# Antibody Fv variants against acyl-coenzyme A thioesterase 13

Target, acyl-coenzyme A thioesterase 13: MTSMTQSLREVIKAMTKARNFERVLGKITLVSAAPGKVICEMKVEEEHTNAIGTLHGGLTATLVDNISTMALLCTERGAPGVSVDMNITYMSPAKLGEDIVITAHVLKQGKTLAFTSVDLTNKATGKLIAQGRHTKHLGN

Starting Fv, with heavy (H:) and light (L:) chains each numbered sequentially: VH: EVTLKESGPALVKPTQTLTLTCTFSGFSHIKAFYALGWIRQPPGKALEWLANIEYDDKKRYNPSLKNRLTISKDTSKNQVVLTMTNMDPVDTATYYCARFFFGAVDVWGQGTMVTVSS VL: DIQMTQSPSSLSASVGDRVTITCLASEDIYDKLAWYQQKPGKAPKLLIYAADILQSGVPSRFSGSGSGTDYTLTISSLQPEDFATYYCQQTDSYPYTFGGGTKVEIK

Backbone model:
Amino acid sequence: MTSMTQSLREVIKAMTKARNFERVLGKITLVSAAPGKVICEMKVEEEHTNAIGTLHGGLTATLVDNISTMALLCTERGAPGVSVDMNITYMSPAKLGEDIVITAHVLKQGKTLAFTSVDLTNKATGKLIAQGRHTKHLGN
Amino acid sequence: EVTLKESGPALVKPTQTLTLTCTFSGFSHIKAFYALGWIRQPPGKALEWLANIEYDDKKRYNPSLKNRLTISKDTSKNQVVLTMTNMDPVDTATYYCARFFFGAVDVWGQGTMVTVSS
Amino acid sequence: DIQMTQSPSSLSASVGDRVTITCLASEDIYDKLAWYQQKPGKAPKLLIYAADILQSGVPSRFSGSGSGTDYTLTISSLQPEDFATYYCQQTDSYPYTFGGGTKVEIK
């Protein structure tokens, strides 16, 4: 386990324990962290589902937002930025009880903007559940 | 391993300005969630928070010290500096450099004793 | 400013005893509380943050609990190395403030 991976685990633990919106991610597991790349897993549980029993589309957006930001935190600059644009394509459902893999990449980090991608896949089959793009403003 | 080490004078005369330097090492990952700062402890008394400086240079000061404090950071030298003006015998304390994580101090320096007397 | 009141100010206990230390905040701090151990002549050491999260490397006999304004540090089975002064700290708002401390003495 790399020191970067362990450091990010401690951040996730503290962040998701807080009494704010991020606690909806309290059951994610960090698989690995490297400069500009983060892989997490999560089992879809009842609290994560919409009325039909599949992964809530809003939670998918929350995962895209947060896990892409974690990938930015792992870069040398380490700036979390603020969201400019987020686009999510939903391709297949994730059902109650399934494990999902969330893979985030920093595609490009310029002086003022960062471009990221996030893939959600079914852990057992590798099938693509959703794909997100997230552009963040880093400040000057 | 993250380490913090304080340096500065052990003795300061009343009205003088105290300058303390904290040198840090091993602090390399996930910087945005950590702040550096200073806490003091008078002999036999409780801890008192003084100041923080965040990754992006946002600064916070204990208002009870009436703008006597200035904190700055030089990342090229891995240093955080505290200045405290108009020192008084009541300011005699051990001064700790600290790393803050969600407000809690997860790394402490060894501390440096500063005595304020004529 | 949020005042932190710790009790008791001191206690004596035997090895193996269960020890509890209480910390009261003057207003709700939303579980944003840390506990520290300090031995004579040494810097404090973080035991628990966010009311109940055990810091890495801290023995599992230490635990934190509480909510709102009332928080507790528990040592489930006191060991000889646990002789120290314990402090709580609220981490909710500036200025960060500490309790007055609890000195734990081993019989």

All structures and binding effects here come from computation rather than measurement.

## 1. Variant L:Q55F

The predicted effect of L:Q55F, in CDR-L2, on binding is positive. The glutamine has no steady target contact, whereas the phenylalanine packs against target E10, probably covering the nonpolar stem of this helical residue. Nearby, L:Y49 gains packing and a hydrogen bond with E10, and the L:L54 backbone bonds to target K13, although H:F102 loses target M15. This variant becomes the template, the design on which further edits are made.

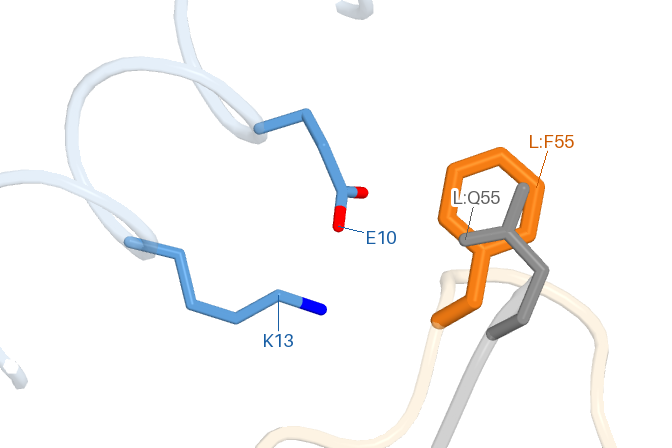
L:Q55F beside target E10 and K13, with the old side chain gray, the new one orange and target residues blue. Each close-up shows one of several predicted models, with close polar atoms joined by dashes; a bond that most other predictions lack is treated as absent in the text.

## 2. Variant H:Y34L

Put simply, H:Y34L in CDR-H1 is predicted to make the Fv bind far less tightly. The tyrosine only grazes target S7, yet with leucine the complex cannot be modelled reliably. So light a contact does not explain the loss; the ring may help support the binding loops. The template is retained.

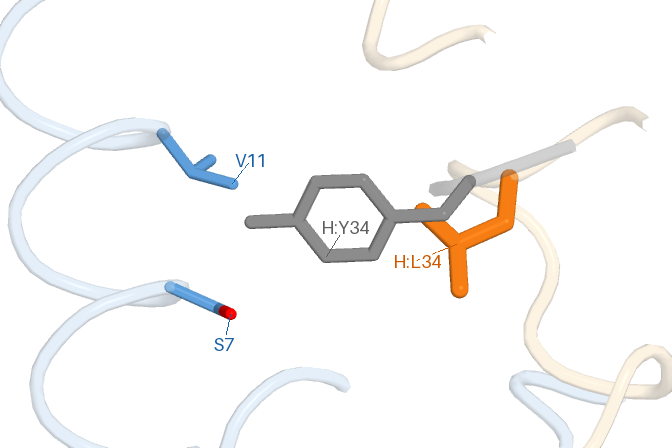
H:Y34L with target S7 and V11.

## 3. Variant H:Y55K, H:F101N

The variant combining H:Y55K in CDR-H2 and H:F101N in CDR-H3 looks like a step backward in predicted binding. In the template, H:Y55 brushes target A79 and P80, while H:F101 lies against helical target residues E10, V11 and A14. The variant docks differently, with the lysine making no steady contact and the asparagine just reaching target P35. Lost aromatic packing is a plausible cause, but the two edits cannot be separated here. Neither is kept.

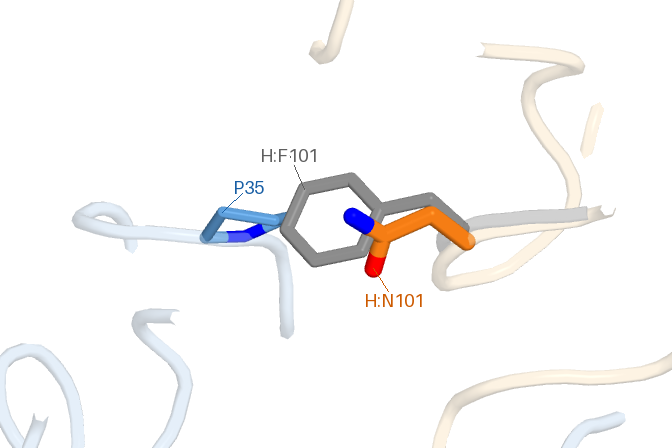
H:F101N with target P35, the old binder superimposed on the new pose.

## 4. Variant L:I53L, L:S56M

If CDR-L2 acquires L:I53L and L:S56M, the complex is expected to be about as stable as before. Leucine preserves the isoleucine's packing against target K13 and K17. Methionine trades the serine's hydrogen bond to target E10 for contact with target Q6, and the L:A50 backbone gains a hydrogen bond to K17. These changes may offset one another, and the template stands.

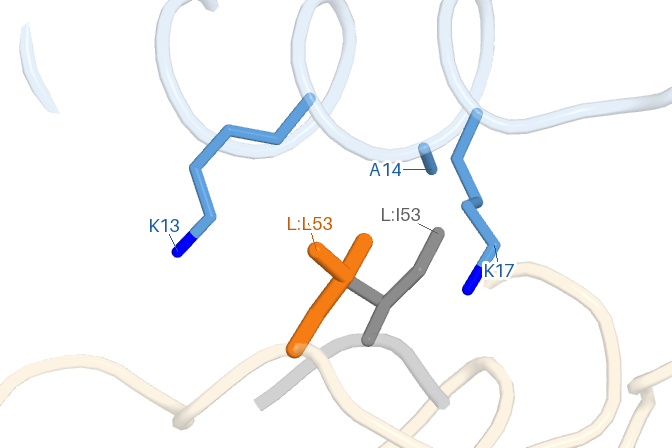
L:I53L with target K13, A14 and K17.

## 5. Variant H:V105I

The computed effect of H:V105I, in CDR-H3, on binding is neutral. Neither side chain contacts the target consistently, so the added carbon probably has no target surface to cover. The edit is not carried forward.

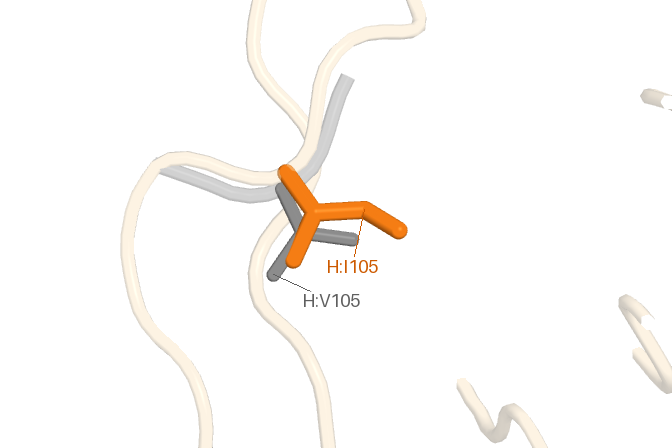
H:V105I, with no target residue near enough to be shown.

## 6. Variant H:F33I

With H:F33I in CDR-H1, the Fv is predicted to hold the target much as before. Phenylalanine contacts target V11, M15 and L73, and isoleucine keeps V11 and L73. A smaller hydrophobic side chain appears sufficient for this nonpolar patch, even without M15. The template keeps its phenylalanine.

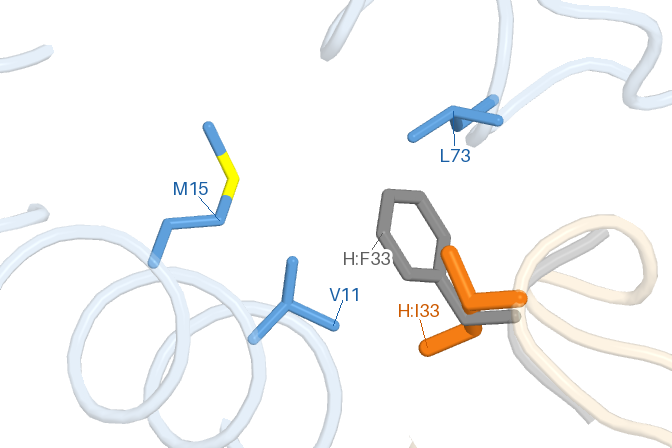
H:F33I with target V11, M15 and L73.

## 7. Variant H:H29L, H:Y34L

The CDR-H1 pair H:H29L and H:Y34L looks like a large setback for modelled binding. In the template, H:H29 rests against target M4 and H:Y34 skims target S7; the variant has no dependable docking arrangement. H:Y34L alone has a similar outcome and could account for this one, leaving the effect of H:H29L unknown. Both edits are dropped.

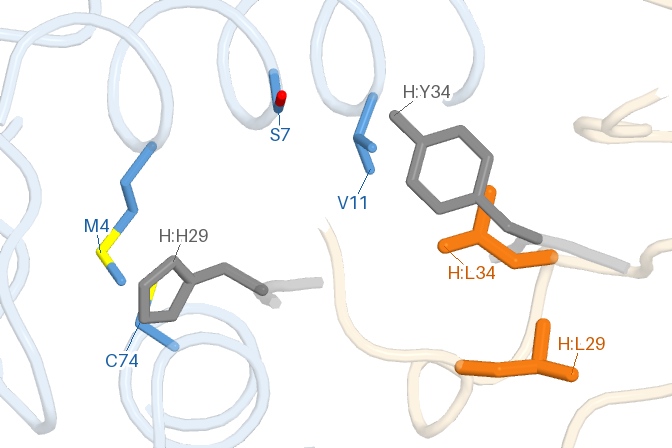
H:H29L and H:Y34L with target M4, S7, V11 and C74, the variant superimposed on the template's pose.

## 8. Variant H:K31Y, H:F101M

Assuming the binder acquires H:K31Y in CDR-H1 and H:F101M in CDR-H3, the complex is predicted to be much less stable. Tyrosine keeps the lysine's hydrogen bond to the backbone of target E76 and adds packing there. Methionine retains target E10 and V11 but loses A14.

The pose shifts: H:I30 leaves target C74, while H:F102 gains V11 and the L:S56 backbone bonds to E10. A flexible methionine may seat the helix less well than a rigid ring, although neither edit is tested alone. The template is unchanged.

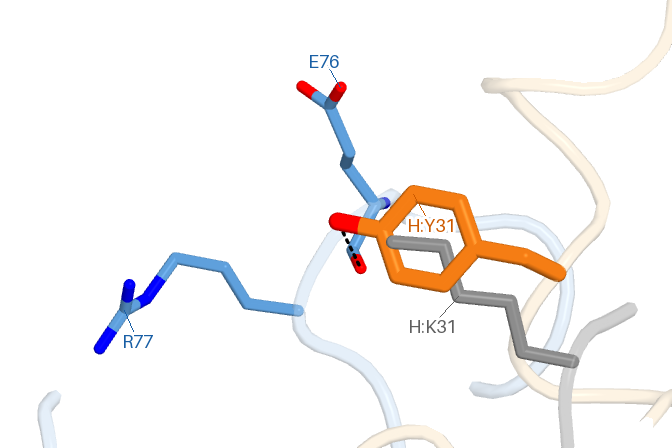
H:K31Y with target E76 and R77.

## 9. Variant H:F102Y, L:D31E

The joint effect of H:F102Y in CDR-H3 and L:D31E in CDR-L1 on predicted binding is neutral. Either ring packs against target A14. The aspartate forms a salt bridge with target loop residue R19, which the longer glutamate scarcely contacts despite having the same charge. Elsewhere, H:I30 gains target M4 and H:Y34 forms a hydrogen bond to target S7, possibly compensating. The variant is not adopted.

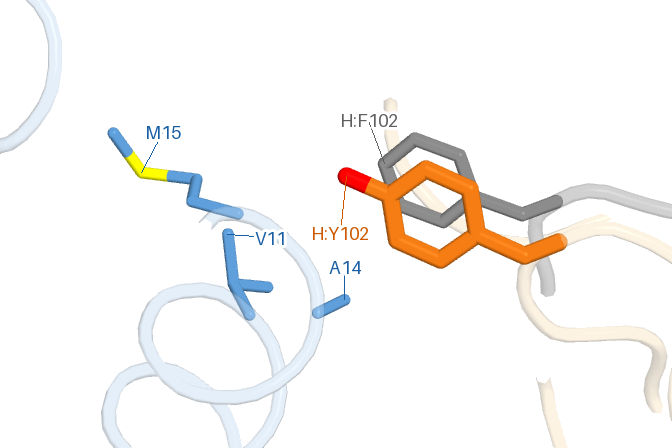
H:F102Y with target V11, A14 and M15.

## 10. Variant H:Y34V, L:Y49R

In short, H:Y34V in CDR-H1 and the framework edit L:Y49R are predicted to loosen binding greatly. In the template, H:Y34 lightly touches target S7, while L:Y49 hydrogen-bonds to target E10 and packs against E10 and A14. The variant cannot be placed on the target with confidence, even though arginine could in principle pair with E10. Removing either tyrosine may be responsible, and the template keeps both.

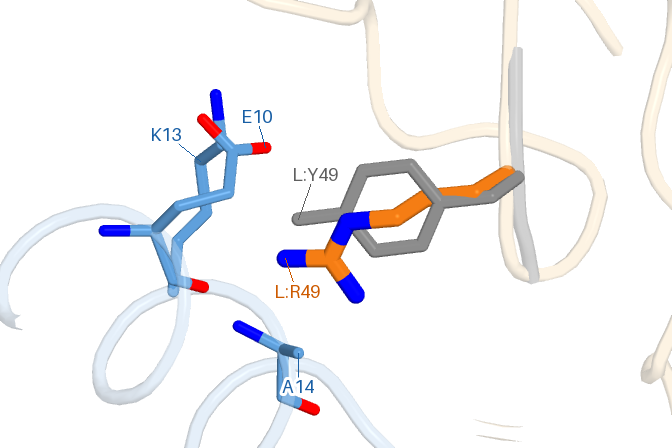
L:Y49R with target E10, K13 and A14, the variant superimposed on the template's pose.

## 11. Variant H:F33W, H:F101K

The variant with H:F33W in CDR-H1 and H:F101K in CDR-H3 looks like a major step backward in computed binding. Beforehand, H:F33 covers target V11, M15 and L73, and H:F101 covers target E10, V11 and A14. Afterward, no reliable pose emerges. Tryptophan may crowd its site, or lysine may bring a charge onto a largely nonpolar surface. Neither edit is retained.

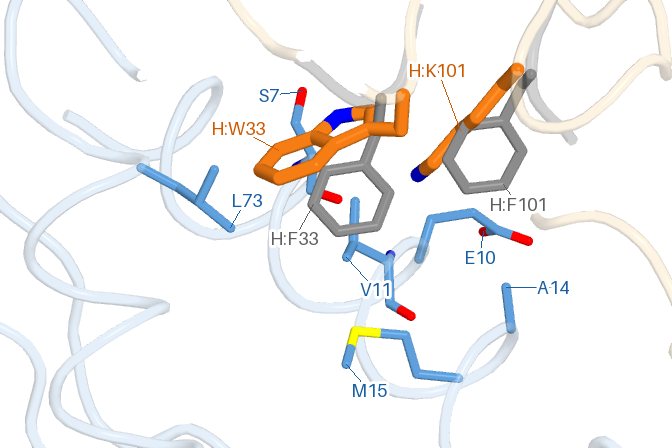
H:F33W and H:F101K with target S7, E10, V11, A14, M15 and L73, the variant superimposed on the template's pose.

## 12. Variant H:I30L, H:F102Y

Once the binder acquires H:I30L in CDR-H1 and H:F102Y in CDR-H3, the complex is expected to be more stable. The template's isoleucine contacts only target C74, whereas leucine nestles among target M4, S7, L8, L73 and C74 and forms a backbone-to-backbone hydrogen bond with L73. H:Y102 keeps the contact with target A14. H:Y55 now packs against target P80, while H:K31 loses its bond to target E76.

Leucine's different branching may fit better between the two target helices. The neutral result of variant 9, which also contains H:F102Y, points toward H:I30L without isolating it. Both edits enter the template.

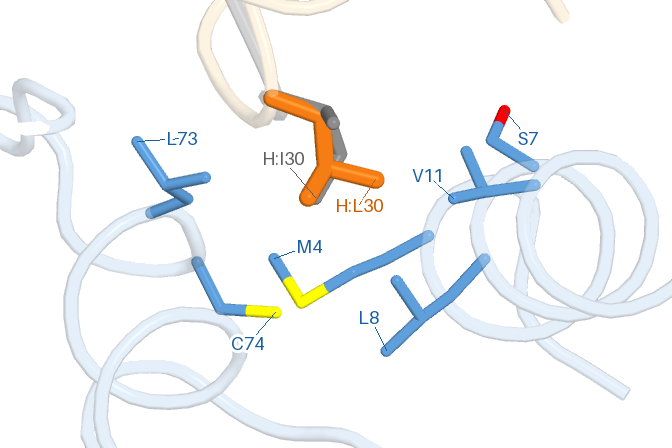
H:I30L with target M4, S7, L8, V11, L73 and C74.

## 13. Variant H:H29Y, H:F33Y

The predicted effect of the CDR-H1 edits H:H29Y and H:F33Y on binding is positive. H:H29 contacts target M4 and C74 and hydrogen-bonds to the C74 backbone. H:Y29 gives up that bond but keeps the packing and extends it to target loop residues P35, T75 and E76. H:Y33 contacts target V11 and L73, as the phenylalanine does. H:A32 gains L73, and H:L30 loses target S7. The broader reach of H:Y29 may explain the gain, though the result belongs to the pair. Both are carried forward.

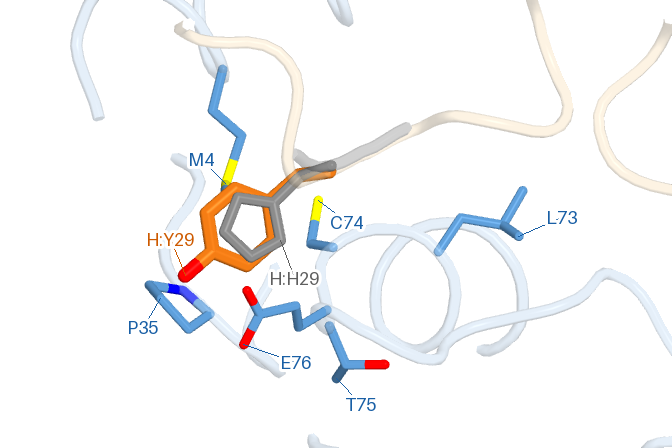
H:H29Y with target M4, P35, L73, C74, T75 and E76.

## 14. Variant H:F101N

Put simply, H:F101N alone is predicted to make the Fv bind far less tightly. The CDR-H3 phenylalanine packs against target E10, V11 and A14, which the small, polar asparagine hardly reaches. Hydrogen bonds also disappear from H:Y34 to target S7, from L:Y49 to the E10 backbone, and from the L:L54 backbone to target K13. New contacts of H:L30 with S7 and H:Y55 with target A79 do not compensate. The ring apparently both covers the helix and helps position neighboring polar groups. The template is retained.

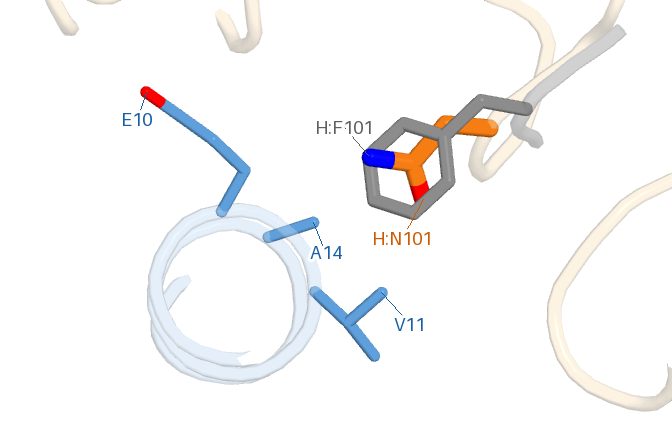
H:F101N with target E10, V11 and A14.

## Final design and target preferences

The best design overall is variant 13: VH: EVTLKESGPALVKPTQTLTLTCTFSGFSYLKAYYALGWIRQPPGKALEWLANIEYDDKKRYNPSLKNRLTISKDTSKNQVVLTMTNMDPVDTATYYCARFFYGAVDVWGQGTMVTVSS VL: DIQMTQSPSSLSASVGDRVTITCLASEDIYDKLAWYQQKPGKAPKLLIYAADILFSGVPSRFSGSGSGTDYTLTISSLQPEDFATYYCQQTDSYPYTFGGGTKVEIK

It carries H:H29Y, H:I30L, H:F33Y, H:F102Y and L:Q55F. Its predicted binding is far better than that of the starting Fv, and its interface is modelled with confidence.

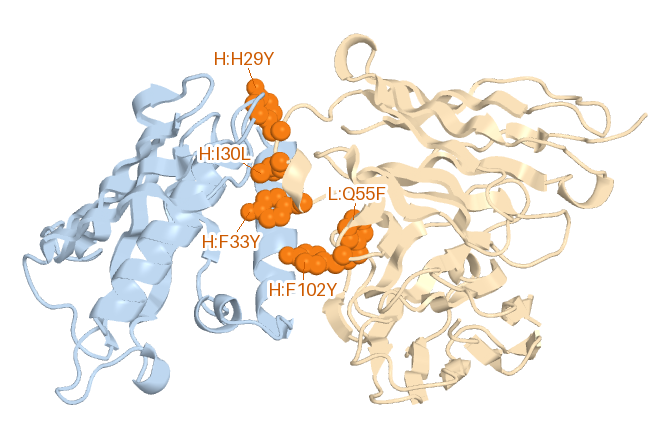
The final complex, with the target pale blue, the binder pale orange and side chains that differ from the start as orange spheres.

The predictions favor aromatic coverage of the target helix at E10, V11 and A14. Phenylalanine at H:101 and L:55 has the most direct support, and either phenylalanine or tyrosine at H:102 covers A14. Around target M4, L73 and C74, the favored combination is tyrosine at H:29, leucine at H:30 and a largely hydrophobic side chain at H:33, where phenylalanine, isoleucine and tyrosine all appear tolerated.

Polar contacts border this packing in the best model. H:Y34 hydrogen-bonds to target S7, L:Y49 and L:S56 bond to target E10, and the acidic L:D31 and L:D52 pair with target K17.

The predictions disfavor leucine at H:34 and asparagine at H:101. Valine at H:34, methionine or lysine at H:101, tryptophan at H:33 and arginine at L:49 also warrant caution, although each is tested only alongside another edit.